Nanobody variants against dual specificity protein phosphatase 19

The target is dual specificity protein phosphatase 19, possibly a single domain of it, and the binder is a 115-residue nanobody.

Target sequence: MDVMADVERTRLSEVTHVLNVAYGVSNLLPDQLVYKTLQILDIPDTDITSYLEECSGFIELARQQDGVVLVHCNAGVSRSSSVVIGYLMLREGLTFDDAYSQVKLARPSTRPNPGFYQQLQTYKP

Starting nanobody: QLQLVESGGGLVQAGGSMRLSCAASRNIDFALMGWHRQAPGKQRELVAKIRFESTSYADSVKGRFTISRDNTKNTVYLQMNSLKVEDTAVYYCAAFLLSENKRYWGQGTQVTVSS

Numbering runs sequentially along each chain and follows no antibody scheme. The site on the target is largely loop (V15, T16, P30 to L33, D66, G67), with helical residues R11, S13, E14, Q64 and Q65 and strand residues H17, V34 and V68. At the start, binder residues L32, H36, L46, K49 and R103 gather around target D66.

Every structure and every gain or loss in binding described here is computed, and none has been checked by experiment. Each variant is compared with its parent, the best design up to that point. Mutations always refer to the binder.

What happens with F30Y/L32F in CDR1, where F30 rests against target Q32 and L32 against target D66?

Result: The variant comes out behind in the prediction, with no reliable model of the complex. Both side chains grow, so crowding is possible, but their effects cannot be separated here.

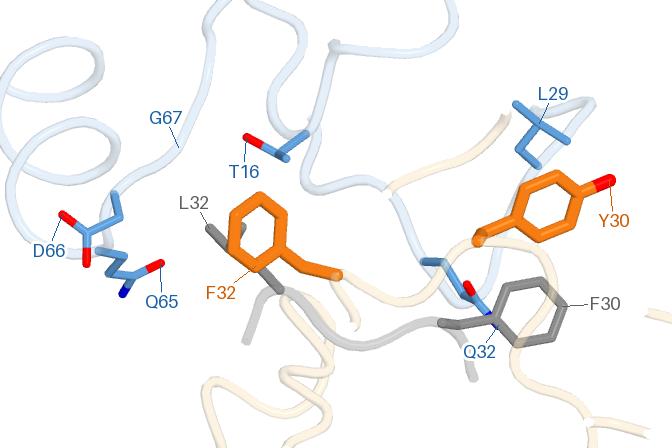
F30Y/L32F near target T16, Q32 and D66, with old side chains gray, new ones orange and target residues blue. Here and below, any dashes link polar atoms that lie close in one sampled model; only those that persist from model to model count as bonds in the text.

How does F96T/R103N fare? In CDR3, F96 lies against target H17, V34 and Q65. R103 forms a salt bridge with target D66 and leans on Q65, hydrogen bonding to its side chain and backbone.

Result: The pair is predicted to destabilize the complex, and the new contacts are uncertain. Shorter, neutral side chains probably give up both packing and the charge pair.

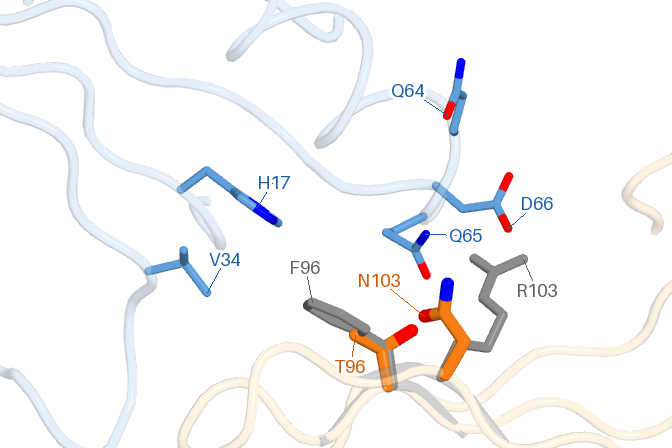
F96T/R103N overlaid on the parent's pose, with target H17, V34, Q65 and D66.

What does S56R do at a CDR2 position where serine has no consistent contact with the target?

Result: It comes out ahead in the prediction and becomes the parent. R56 forms a salt bridge with target E14, and binder R51 gains contact with target T16. The long, positive arginine apparently reaches a carboxylate that serine could not.

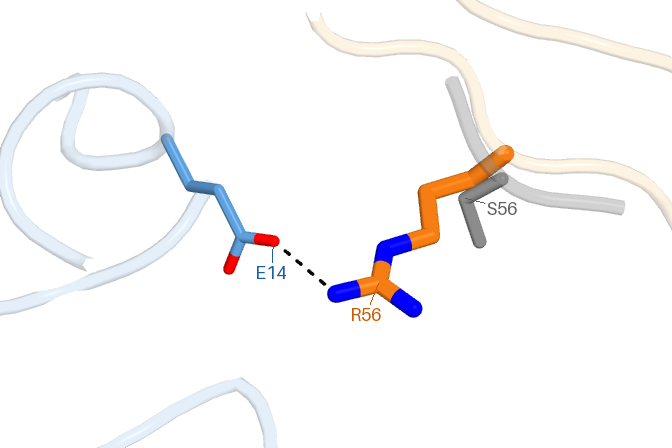
S56R beside target E14.

What follows from L98Y in CDR3, where leucine nestles among target T16, Q32, L33 and V34?

Result: Tyrosine is predicted to destabilize the complex greatly. No dependable binding geometry emerges, but a rigid aromatic ring may be too large for this space.

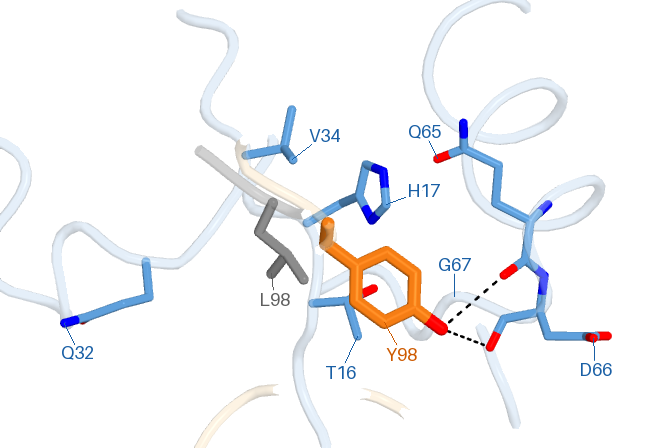
L98Y with target T16, H17, Q32 and V34.

How does L32Q/R103H compare? In this parent, L32 touches target T16 and D66, while R103 bonds to target Q65 and D66.

Result: The prediction puts it far behind and leaves its placement unresolved. Histidine is shorter than arginine and mostly uncharged, and glutamine is more polar than leucine, so either could contribute.

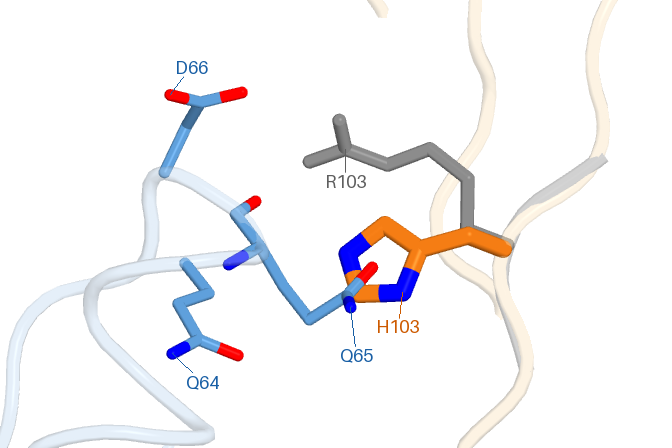
R103H overlaid on the parent's pose, near target Q64, Q65 and D66.

What about L32F alone, replacing the leucine that lies against target T16 and D66?

Result: This variant comes out far behind in the prediction. Its contacts cannot be assigned, though a plausible reading is that the ring fits poorly between these target loops.

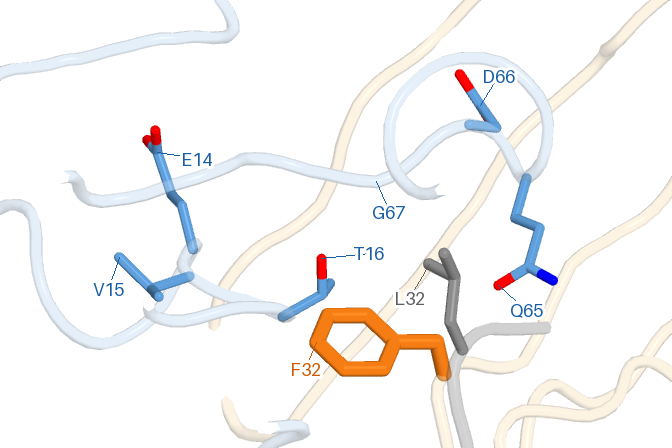
L32F among target V15, T16, D66 and G67.

What is the effect of R103Q, at the arginine that hydrogen bonds to target Q65 and pairs with D66?

Result: A large destabilization is predicted, without a trustworthy structure. Glutamine can still hydrogen bond, which suggests that arginine's charge, reach or both matter here.

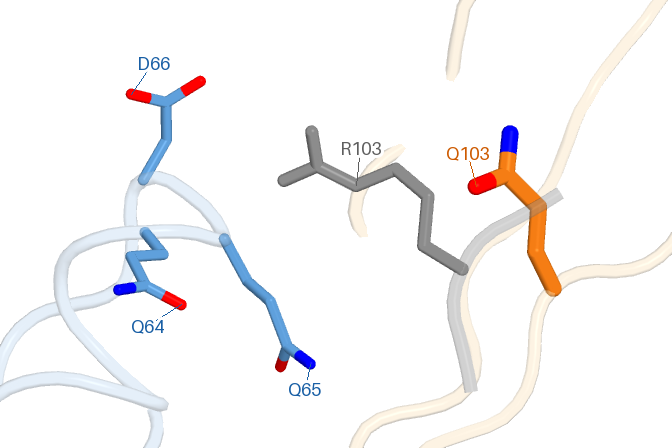
R103Q beside target Q64, Q65 and D66.

How does N101M fare in CDR3, where asparagine touches target V34?

Result: Methionine falls far behind in the prediction. A nonpolar side chain might seem a natural partner for valine, and there are no reliable contacts to explain the loss.

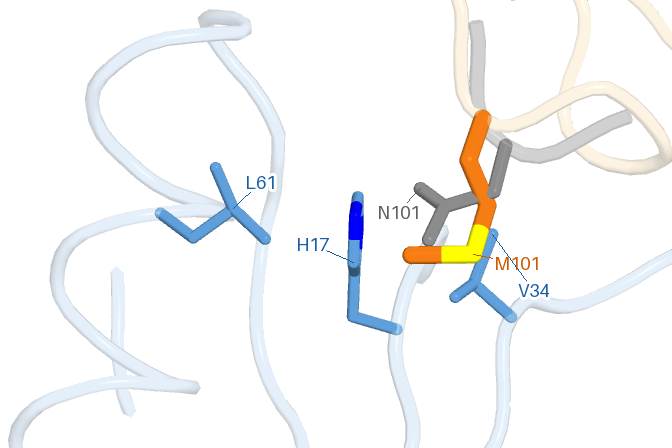
N101M with target H17, V34 and L61.

What happens with F30Y/N101M, changing the residues that meet target Q32 and V34, respectively?

Result: The pair is predicted to destabilize the complex strongly, and its arrangement is unclear. N101M alone carries a large penalty, so this shows only that F30Y does not rescue it.

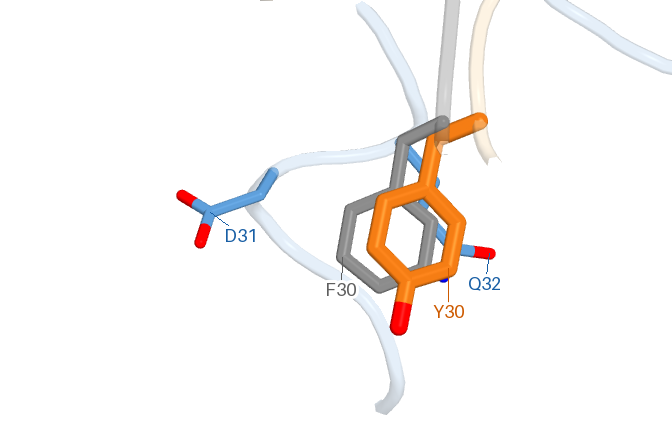
F30Y beside target D31 and Q32.

Where does S54T/N101F land? S54 in CDR2 only grazes target E14, and N101 sits against target V34.

Result: It comes out far behind in the prediction, with no settled binding mode. The outcome fits a poor tolerance for bulky nonpolar residues at binder position 101, although S54T may share the cost.

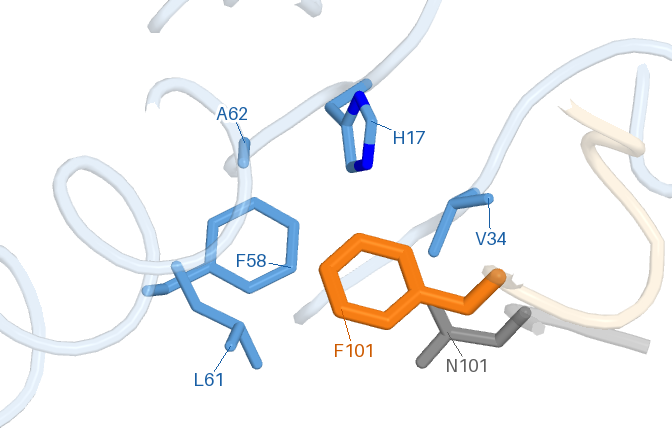
N101F near target H17, V34, F58 and L61.

What does R51V/N101F do? R51 in CDR2 hydrogen bonds to the backbone of target V15 and Q32 and rests on T16, while N101 meets target V34.

Result: These mutations are predicted to destabilize the complex severely, leaving the contacts unknown. Valine's side chain cannot make arginine's hydrogen bonds, but that possible cost is entangled with the change at 101.

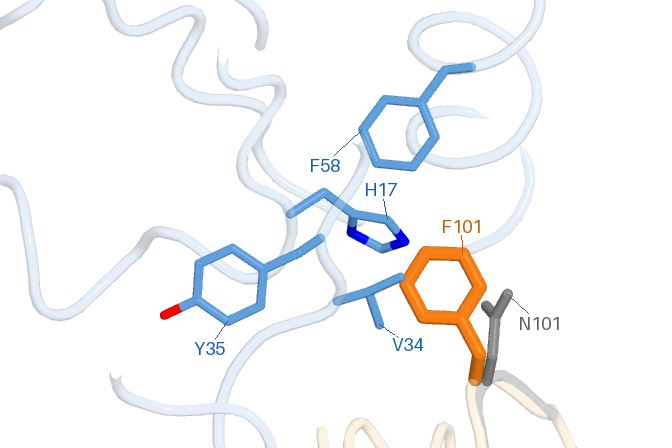
N101F overlaid on the parent's pose, with target H17, V34, Y35 and F58.

How does S54K/F96Y compare, given that S54 brushes target E14 and F96 contacts target H17, V34 and Q65?

Result: The variant comes out behind in the prediction. K54 lies against target E14 without forming a salt bridge. Y96 keeps target H17 and Q65 and adds a hydrogen bond to H17, but loses V34. The new contacts may not repay the cost of taking polar groups out of water.

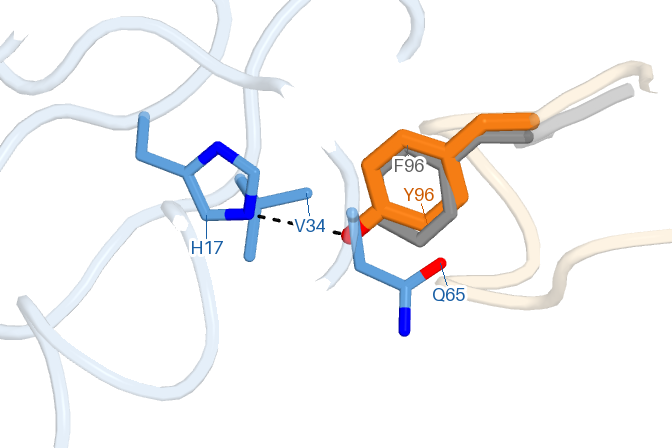
F96Y with target H17, V34 and Q65.

What follows from F30G/S54G, which removes the ring on target Q32 and the serine at the edge of target E14?

Result: The glycines are predicted to destabilize the complex. G30 scarcely reaches target Q32, and G54 has no lasting contact. Elsewhere, binder R51 loses target T16, and binder F96 and N101 both lose target V34. Less packing and more flexible loops may loosen the wider interface.

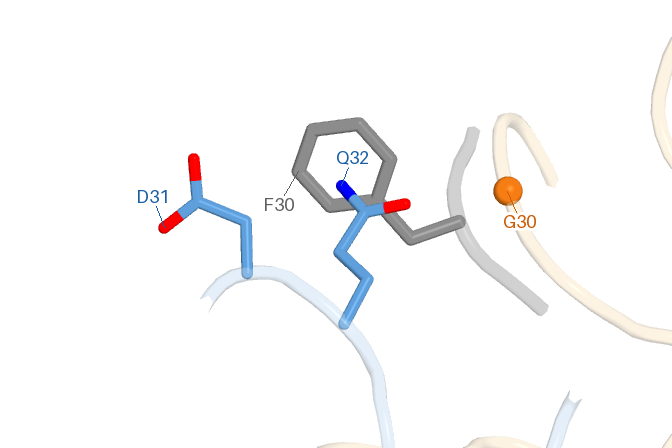
F30G beside target D31 and Q32.

What about R51G/F96M? R51 engages target V15, T16 and Q32, and F96 lies on target H17, V34 and Q65.

Result: It trails far behind in the prediction and cannot be placed with confidence. Losing arginine's bonds to the target backbone is a plausible cause, though neither mutation is tested alone.

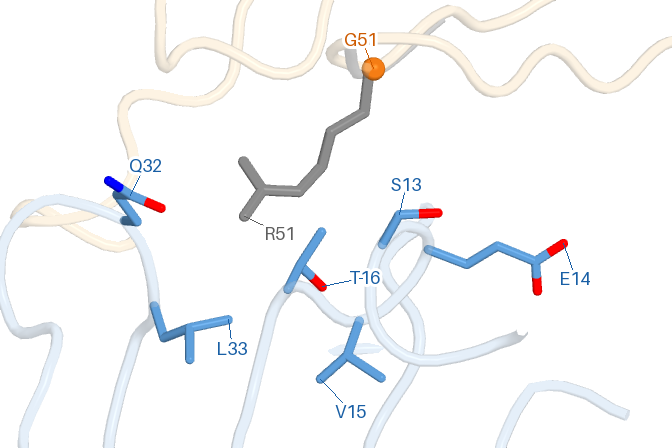
R51G overlaid on the parent's pose, near target E14, V15, T16 and Q32.

How does L32Q fare by itself, at the leucine touching target T16 and D66?

Result: Glutamine is predicted to destabilize the complex greatly, with no firm picture of its contacts. Together with L32F, this suggests that the position needs leucine's shape as well as its nonpolar character.

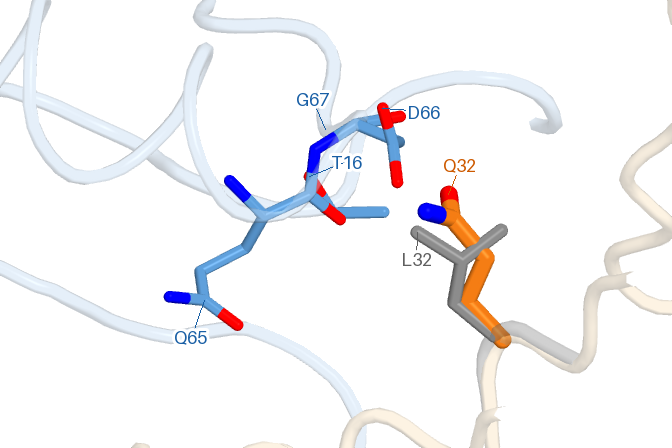
L32Q overlaid on the parent's pose, with target T16, Q65, D66 and G67.

What happens with F30L/F96L, replacing one ring on target Q32 and another on target H17, V34 and Q65?

Result: The pair comes out ahead in the prediction and joins S56R in the new parent. L30 touches target D31 as well as Q32, while L96 keeps only target Q65. Smaller nonpolar side chains may let the loops settle more comfortably, but neither mutation can be credited alone.

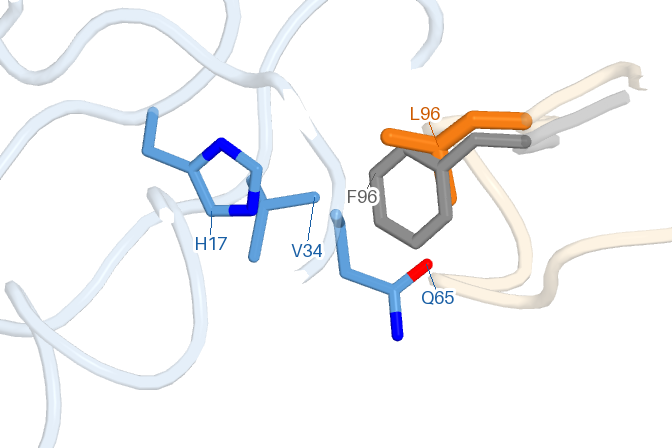
F96L with target H17, V34 and Q65.

Where does L32V/L96D land, when L32 contacts target T16 and D66, and L96 contacts target Q65?

Result: The prediction places it far behind and offers no dependable structure. Valine may be too short to fill leucine's place, and aspartate may be repelled by the nearby target D66.

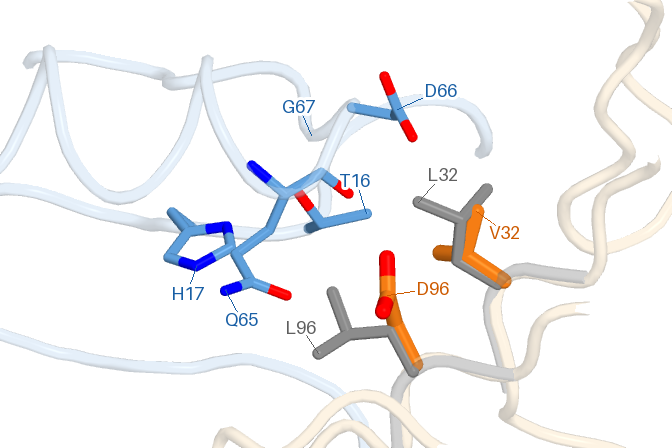
L32V/L96D overlaid on the parent's pose, near target T16, H17, Q65 and D66.

What does L98P do to the parent, whose L98 now touches target T16, Q32 and V34?

Result: It comes out about level in the prediction and is not carried forward. P98 rests on target Q32 and L33. Proline's compact ring and restricted backbone may offset the lost contacts with target T16 and V34.

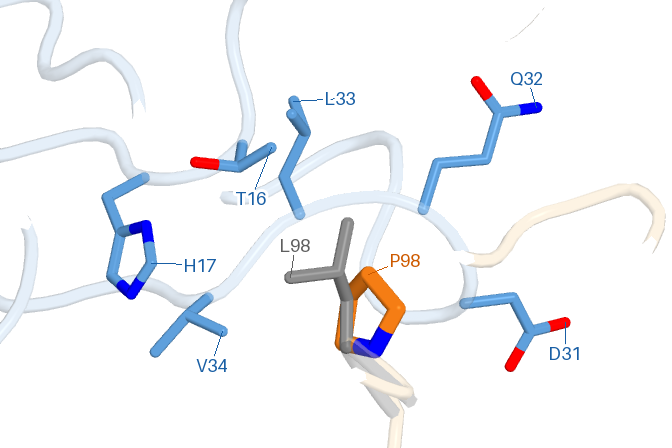
L98P among target T16, Q32, L33 and V34.

How does M33V/L98P compare? M33 in CDR1 makes no regular target contact, and L98 meets target T16, Q32 and V34.

Result: The pair is predicted to stabilize the complex, and both mutations are kept. P98 again touches target Q32 and L33, while binder V33 has no persistent target contact. Since L98P alone is neutral, M33V appears to supply the gain, at least alongside proline. The contacts do not explain it, and an indirect effect on loop shape is one possibility.

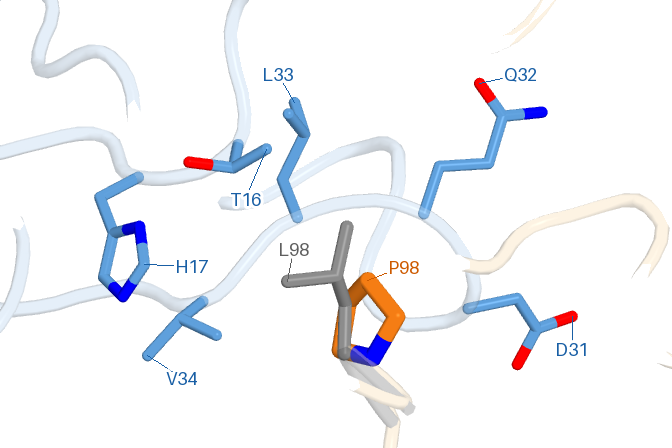
L98P with target T16, D31, Q32, L33 and V34.

The best design overall carries F30L/M33V/S56R/F96L/L98P. It comes out far ahead of the start in the prediction, and its interface is modelled with moderate confidence.

Final nanobody: QLQLVESGGGLVQAGGSMRLSCAASRNIDLALVGWHRQAPGKQRELVAKIRFESTRYADSVKGRFTISRDNTKNTVYLQMNSLKVEDTAVYYCAALLPSENKRYWGQGTQVTVSS

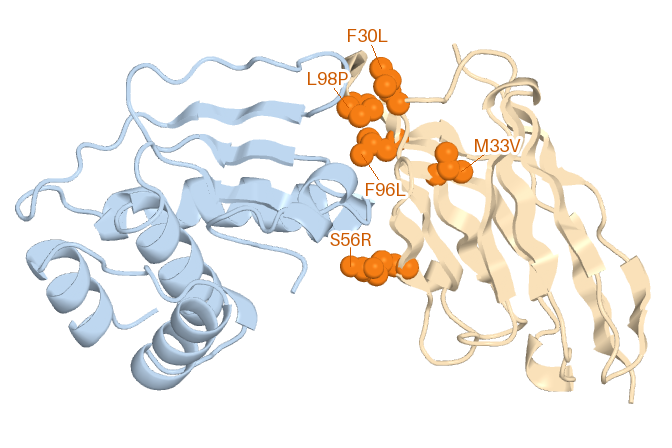
The whole final complex, with the target pale blue, the binder pale orange and side chains that differ from the start as orange spheres.

Against this target, the predictions favor a binder that meets the acidic residues D66 and E14 with arginines. Binder R103 pairs with target D66 and bonds to the backbone of Q64 and Q65, while binder L32, H36, L46 and K49 also engage D66. Binder R56 pairs with target E14, despite the like charge of target R11 nearby, and binder S54 adds a hydrogen bond to E14 in the final model. Binder R51 holds the backbone of target V15 and Q32 and seems worth keeping, though it is only replaced alongside other mutations.

Around these polar anchors, the predictions favor modestly sized nonpolar side chains on the binder: leucine at 32, leucines at 30 and 96 taken together, and leucine or proline at 98, with valine at 33 helping alongside the proline. Position 101 does best with its small, polar asparagine. They disfavor aromatic rings at 32 or 98, glutamine at 32, bulky nonpolar residues at 101 and shorter, neutral replacements for R103. On the weaker evidence of paired mutations, they also disfavor polar or acidic groups at 96 and glycines at 30 and 54.